The target is ribosomal protein S6--L-glutamate ligase, from bacteria.

Target sequence: MYQLQKAKEIGFNIPNTIVTNNHKQLSEFVSDNANEVIIKPIRQGRIQLSDGVKTIFTNQVGKEVLENLIEYDLTPCIVQNLIQKEYELRITVVGDKVFSAKINSQENENTQTDWRKEKNPFFECYIPQEIENKCIKLLTELNISFGAIDLIKDKNGEYIFLEINPNGQWAWIEMETGLKISEAIINFLTTTE

Starting minibinder sequence: QSLREILEELMELFRRDMRDNGPEDEEEAFEAATGFIDEEFPNVDSKDRDKLDLAASFFFQRR

A model of the two together, with the target as the first chain:
Amino acid sequence: MYQLQKAKEIGFNIPNTIVTNNHKQLSEFVSDNANEVIIKPIRQGRIQLSDGVKTIFTNQVGKEVLENLIEYDLTPCIVQNLIQKEYELRITVVGDKVFSAKINSQENENTQTDWRKEKNPFFECYIPQEIENKCIKLLTELNISFGAIDLIKDKNGEYIFLEINPNGQWAWIEMETGLKISEAIINFLTTTE
Amino acid sequence: QSLREILEELMELFRRDMRDNGPEDEEEAFEAATGFIDEEFPNVDSKDRDKLDLAASFFFQRR
């Protein structure tokens, strides 16, 4: 996929990835990655990355499910190895301004407390300057001024690039974290041609 | 009315809508925002309109 190739060229770590509509290639990739993969459909619609989705596709009960999905829907899919994550990040880039948010993990389902009360899914977080610079460079290489980058920080401390969306929503992140994304957008639009 | 003032009004409308209604289908939100621009700021030139449309395109949230 073009954005993954660009991210790799810039120096991002990326997941092991294939694009296939071939059941045999899919089964081999799944086996080569310890039966822990995620599948992103290419047909029209959103691609979602979540723990729930990977749970559905990570078990070999999922091997039977994978066969059924391919049998009834022959569109090409993007298949990637499952990353052992410490946490996920959303990086919003506006021109040369970088806003980093960690995505909240929702783990305590059996807690007697109201863990479902208006939990903030995003927290402001720090990323290394090297990663910030790569994010800015990626937007430049793609010739876009605004974008949302999805990263994983894996359990080894490495930042793994998953996706960039030039139309990624920022308002919810700003409301949750207080990051001044809207101010950066306005400043960028009013100071450039 | 300056472009900055218009952008600040548009951003406030997006924040208010997000608070009141939560995330909406991105197509409907974009059309609502562009309709608002058409009605409230009909005399904005095409370059400034392109900037307003670009700002509106960031209305929806993704994970």

Every structure and binding outcome described here was computed rather than measured.

The first trial made two mutations near the binder's C-terminus, Q61L in helix 3 and R63Y in the tail. Q61 had hydrogen-bonded through its backbone to target Q169, while R63 had no lasting partner. Predicted binding was about the same, and the starting design remained the parent, the design on which further mutations were made. L61 only grazed target N167, Y63 formed a backbone-to-backbone hydrogen bond with that residue, and binder P23 left target W172. One backbone bond may simply have replaced another.

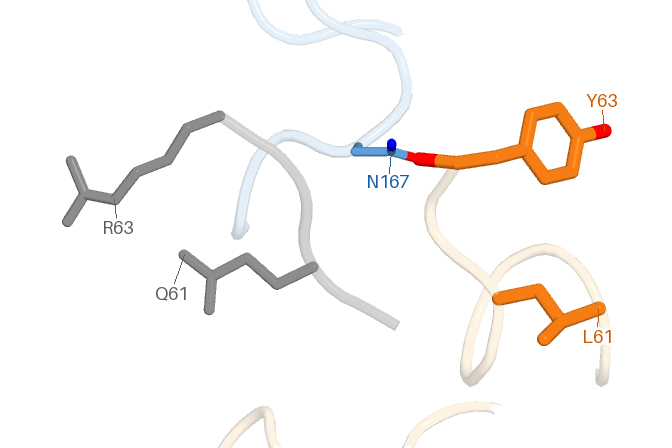
R63Y and Q61L are shown near target N167, with old side chains in gray, new ones in orange and target residues in blue. The close-ups each come from a single predicted structure, whose polar contacts are dashed; only those that persist from model to model count as bonds in the text.

The second trial combined R15H in helix 1 with S57R in helix 3. R15 had formed a salt bridge with target E174 and a hydrogen bond with target S182; S57 had no regular contact. The calculation found little to choose between variant and parent, and the parent was kept. H15 merely brushed E174, and R57 found no partner. Binder P23 again left target W172, while binder K47 paired with target E193 and the backbone of binder R63 bonded to target Q169. Either the polar contacts of R15 were worth little, or these gains offset their loss.

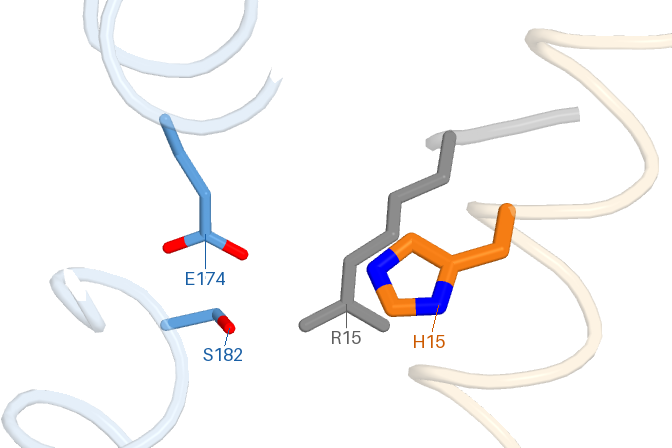
R15H is shown with target E174 and S182.

The third trial changed the binder's tail with R62K and R63F. R62 had lightly touched target Q169, and R63 had no consistent contact. The variant came out level in the prediction and was not adopted. K62 made no lasting contact, while F63 lay against Q169. An aromatic ring beside this polar loop residue apparently offered little.

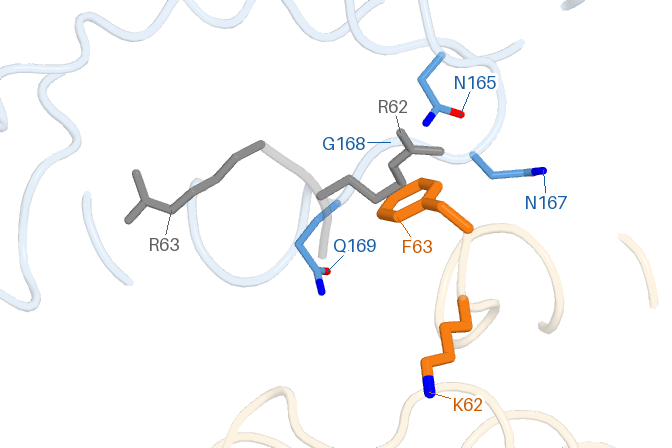
R63F and R62K are shown with target N165, N167, G168 and Q169.

The fourth trial paired Q61H with R62G, replacing the binder's glutamine whose backbone bonded to target Q169 and the arginine that grazed the same residue. This variant came out ahead in the prediction and became the parent. H61 had no steady partner, G62 lay lightly along target N167, G168 and Q169, and the backbone of binder R63 now bonded to Q169. Glycine, small and flexible, may have let the tail settle against the target loop, although neither mutation was tested alone.

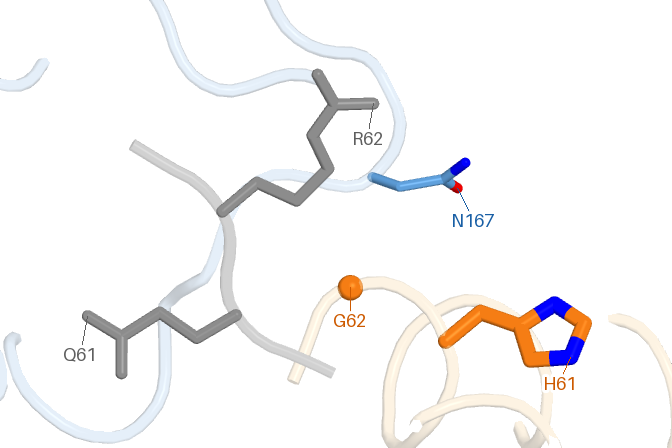
R62G and Q61H are shown near target N167.

In the fifth trial, R4L in helix 1 accompanied K51N in helix 3. R4 had rested on target I186 and hydrogen-bonded to target N187, and K51 had bonded to the backbone of target L189 and T192. Predicted binding was far weaker, and both mutations were discarded. The variant could not be placed reliably on the target, so its contacts were unknown. Leucine has no side-chain hydrogen-bond donor and asparagine lacks the reach of lysine, so either could have removed an anchor.

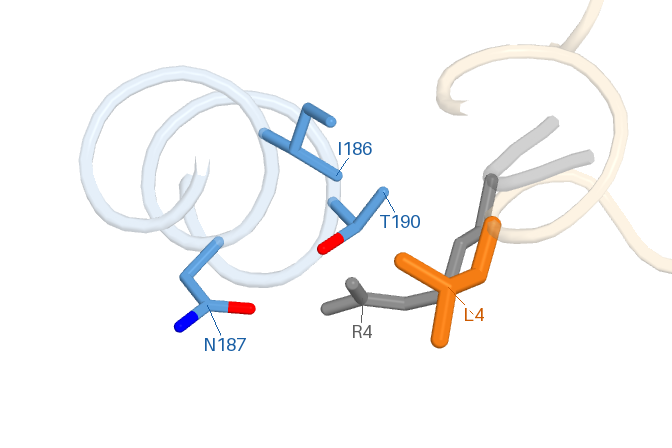
R4L is shown with target I186, N187 and T190.

The sixth trial introduced K51A and R63V, replacing the binder's lysine that bonded to the backbone of target L189 and T192 and the terminal arginine whose own backbone bonded to target Q169. The pair was disfavored by the calculation and set aside. Again no trustworthy bound structure emerged. Valine retains the backbone groups but alanine loses the lysine's amine, which made K51A the likelier cause, though it was not isolated.

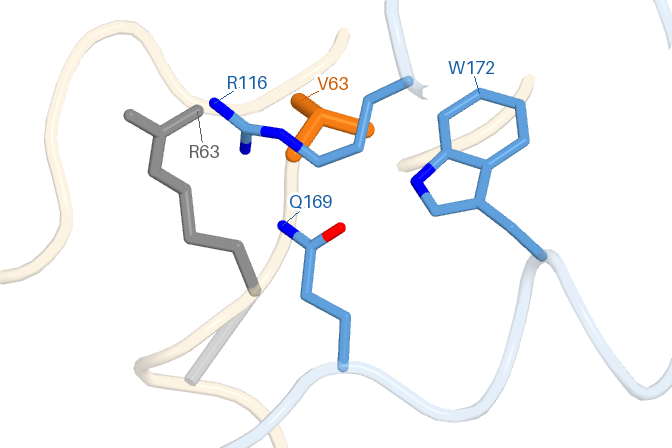
R63V is shown with target R116, Q169 and W172.

The seventh trial made the single mutation L7V in helix 1, where the leucine had nestled against target I186 and L189. The variant was predicted to bind worse, so leucine stayed. V7 touched target I186 and T190 but no longer packed against L189. Binder K51 lost its bond to the backbone of target T192, although binder F58 gained a backbone bond to target W170. Valine was probably too short to fill this hydrophobic site.

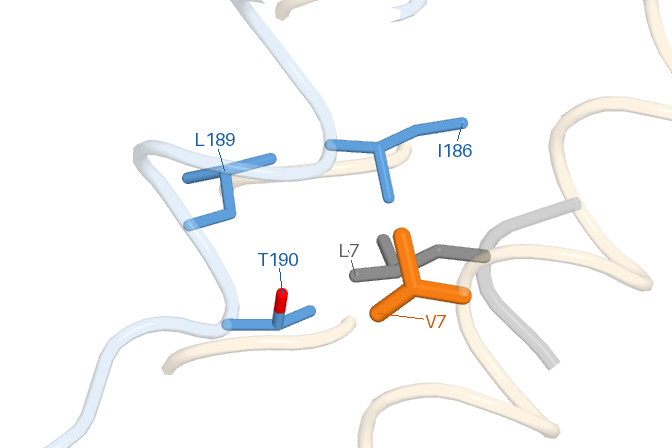
L7V is shown with target I186, L189 and T190.

The eighth trial brought together L3Y in helix 1, K47Y in helix 3 and G62L in the tail. L3 had leaned on target T190, K47 had formed a salt bridge with target E193, and G62 had skimmed the target loop from N167 to Q169. The combination came out behind in the prediction and was dropped. Y3 still met T190, Y47 only grazed E193, and L62 pressed against N167. Binder P23 and F59 gained contacts with target W115 and L189, respectively, but binder L54 left L189 and binder K51 lost its bonds to the target backbone. The weakened polar attachment of helix 3 may have been responsible, but no one mutation could be blamed.

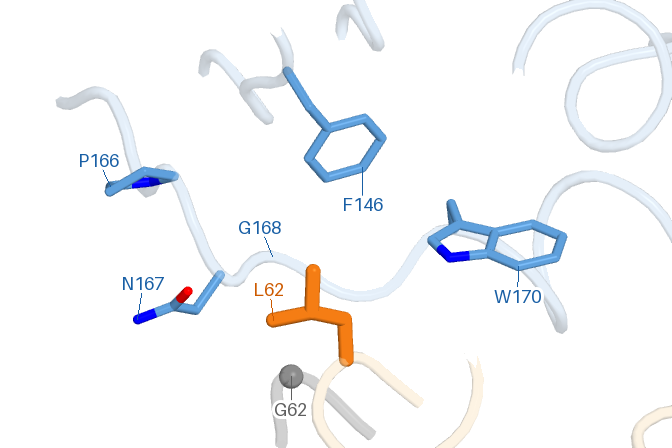
G62L is shown with target F146, P166, N167, G168 and W170.

The ninth trial altered helix 1 with R4Y, E8D and F14R. R4 had contacted target I186 and N187, E8 had just reached I186, and F14 had packed against target W170 and A171. The variant was predicted to bind far worse and went no further. With no dependable model of the complex, the cause was uncertain. F14R put a charge against a hydrophobic patch, aspartate suits a helix less well than glutamate, and R4Y removed the arginine also missing in the fifth trial.

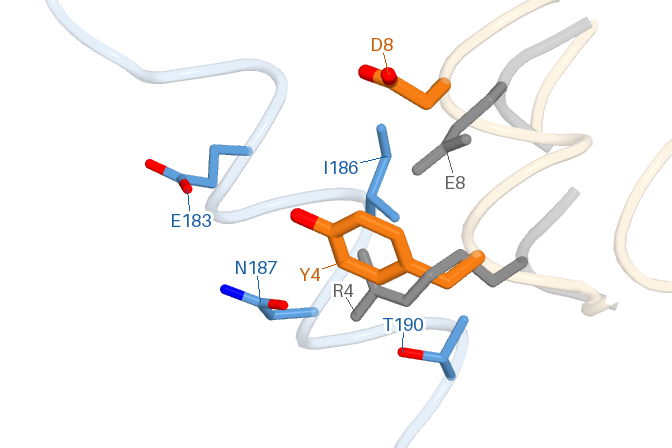
R4Y and E8D are shown with target E183, I186, N187 and T190.

The tenth trial returned to the binder's leucine lying against target I186 and L189, this time with L7F alone. The calculation strongly disfavored it, and the parent was retained. No convincing bound arrangement was found. The rigid ring was probably too bulky for the site; taken with L7V, this suggested a close fit around leucine.

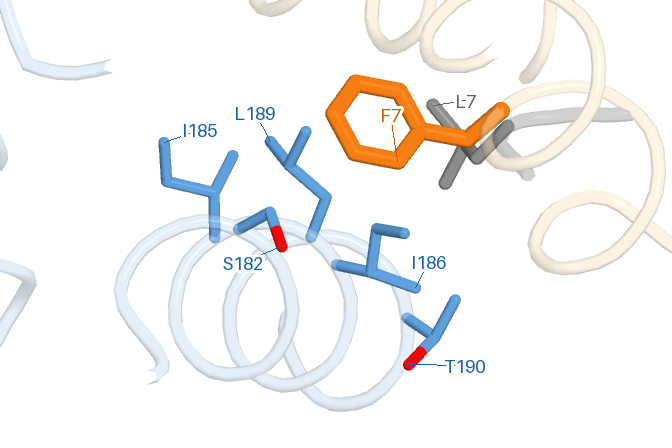
L7F is shown with target S182, I185, I186, L189 and T190.

The eleventh trial tested A55M in helix 3, where the alanine had scarcely reached target L189. Predicted binding was essentially unchanged, and the mutation was not kept. M55 packed against target I185, I186 and L189, and binder M18 gained contact with target M175. However, binder F14, L54 and F59 lost their contacts with target W170, L189 and I185, respectively. The long methionine seemed to displace existing packing as much as it added its own.

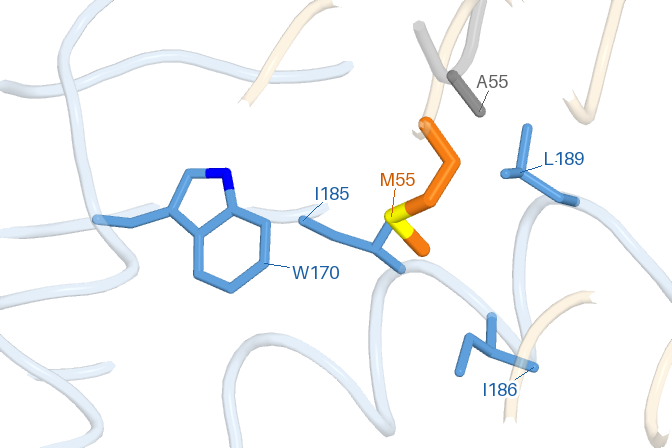
A55M is shown with target W170, I185, I186 and L189.

The twelfth trial made F58L, also in helix 3, where the phenylalanine had rested against target F146. The mutation was favored by the calculation, and the variant became the parent. L58 kept the F146 contact and formed a backbone hydrogen bond with target W170. Binder G62 bonded backbone to backbone with target Q169, and binder M18 reached target A171, while binder F59 left target I185. The smaller hydrophobic side chain may have seated the end of the helix more comfortably against the target loop.

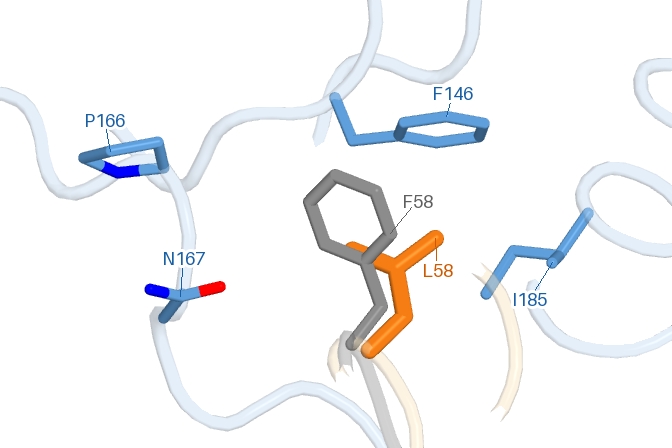
F58L is shown with target F146, P166, N167 and I185.

The thirteenth trial combined R15F in helix 1, G22P in the following loop and A55V in helix 3. R15 had made polar contacts with target E174 and S182, G22 had no regular partner, and A55 had grazed target L189. Predicted binding was stronger, and all three mutations passed into the new parent. F15 spread across target W170, A171, E174, M175 and S182, whereas P22 made no steady contact and V55 only brushed target I185 and L189. Binder M11 and R19 gained packing against target I185 and M175, respectively, and binder K51 formed a salt bridge with target E193. Binder F14 withdrew from target W170 and A171, and binder M18 from A171. The large nonpolar ring of F15 plausibly covered this patch better than arginine or the smaller, more polar histidine had, but loop stiffening by proline or packing by valine could also have contributed.

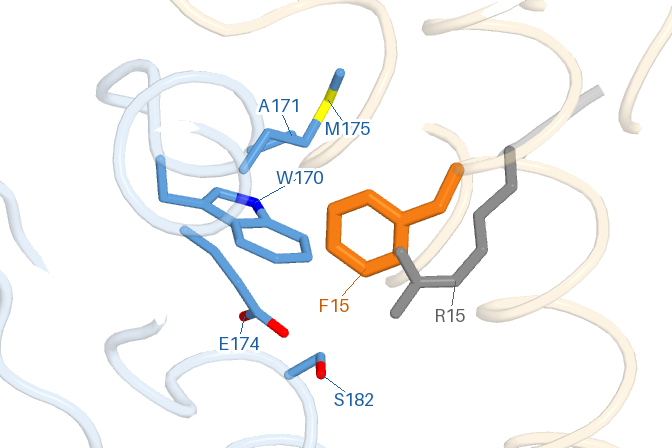
R15F is shown with target W170, A171, E174, M175 and S182.

The fourteenth trial paired M18L in helix 1 with F59V in helix 3. M18 had lain against target W172 and M175, and F59 against target W170 and A171. The variant fell behind in the prediction, leaving the parent in place. L18 only skimmed A171 and W172, V59 hardly reached W170, and binder F15 lost target S182. New contacts from binder R4 to target T190 and binder E8 to target I186 evidently did not compensate. Both shorter side chains probably left the hydrophobic patch less well covered.

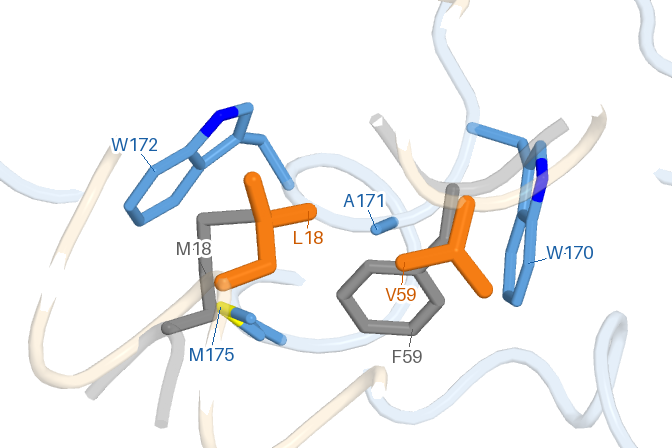
M18L and F59V are shown with target W170, A171, W172 and M175.

The fifteenth trial combined F59V with R63Q. Binder F59 had covered target W170 and A171, and binder R63 had bonded backbone to backbone with target N167 and Q169. Predicted binding was weaker, and neither mutation was retained. V59 packed against W170 but not A171, and Q63 hydrogen-bonded to Q169 but not N167. Binder E8 gained target I186 and binder G62 bonded to the backbone of Q169, while binder F15 lost target S182 and binder K51 lost its salt bridge with target E193. F59V had now appeared in two disfavored variants, suggesting that the ring mattered, though it was never tested alone.

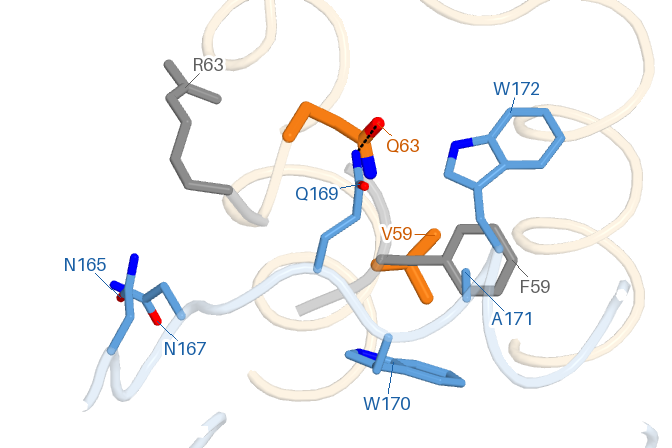
R63Q and F59V are shown with target N165, N167, Q169, W170, A171 and W172.

The best design overall was that of the thirteenth trial, carrying R15F, G22P, A55V, F58L, Q61H and R62G. It had a confidently modelled interface and was predicted to bind far better than the starting design.

Final sequence: QSLREILEELMELFFRDMRDNPPEDEEEAFEAATGFIDEEFPNVDSKDRDKLDLVASLFFHGR

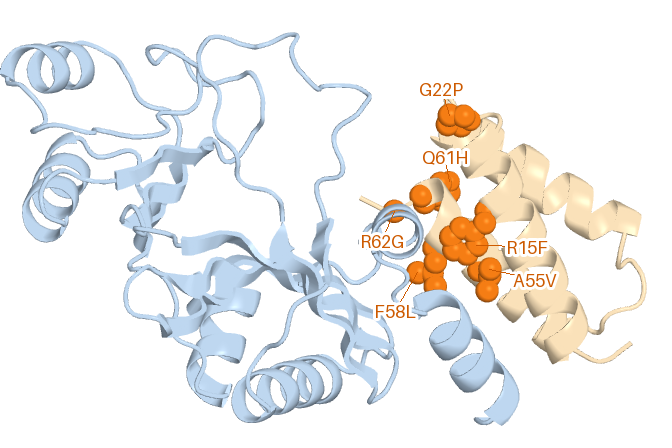
The final complex is shown with the target in pale blue, the binder in pale orange and side chains that differ from the start as orange spheres.

Taken together, the predictions favored well-fitted hydrophobic side chains over the target surface formed by F146, W170, A171, W172, M175, I185, I186 and L189. The clearest preferences, each from single mutations, were for leucine at binder position 7 over valine or phenylalanine, and for leucine at binder position 58 over phenylalanine. Combined mutations suggested phenylalanine at binder positions 15 and 59 and methionine at 18, while binder M11 and L3 completed the packing.

At the edges, the predictions favored keeping the long, basic side chains of binder R4, bonded to target N187 and T190, and binder K51, which reached the backbone of target L189 and the carboxylate of target E193. They also favored a tail with glycine at binder position 62 and backbone hydrogen bonds to target N167 and Q169. The changes to avoid appeared to be resizing binder L7, shortening the side chains over target W170 and W172, and removing either basic anchor. Extra bulk at binder position 55, which traded old contacts for new ones, brought no predicted gain.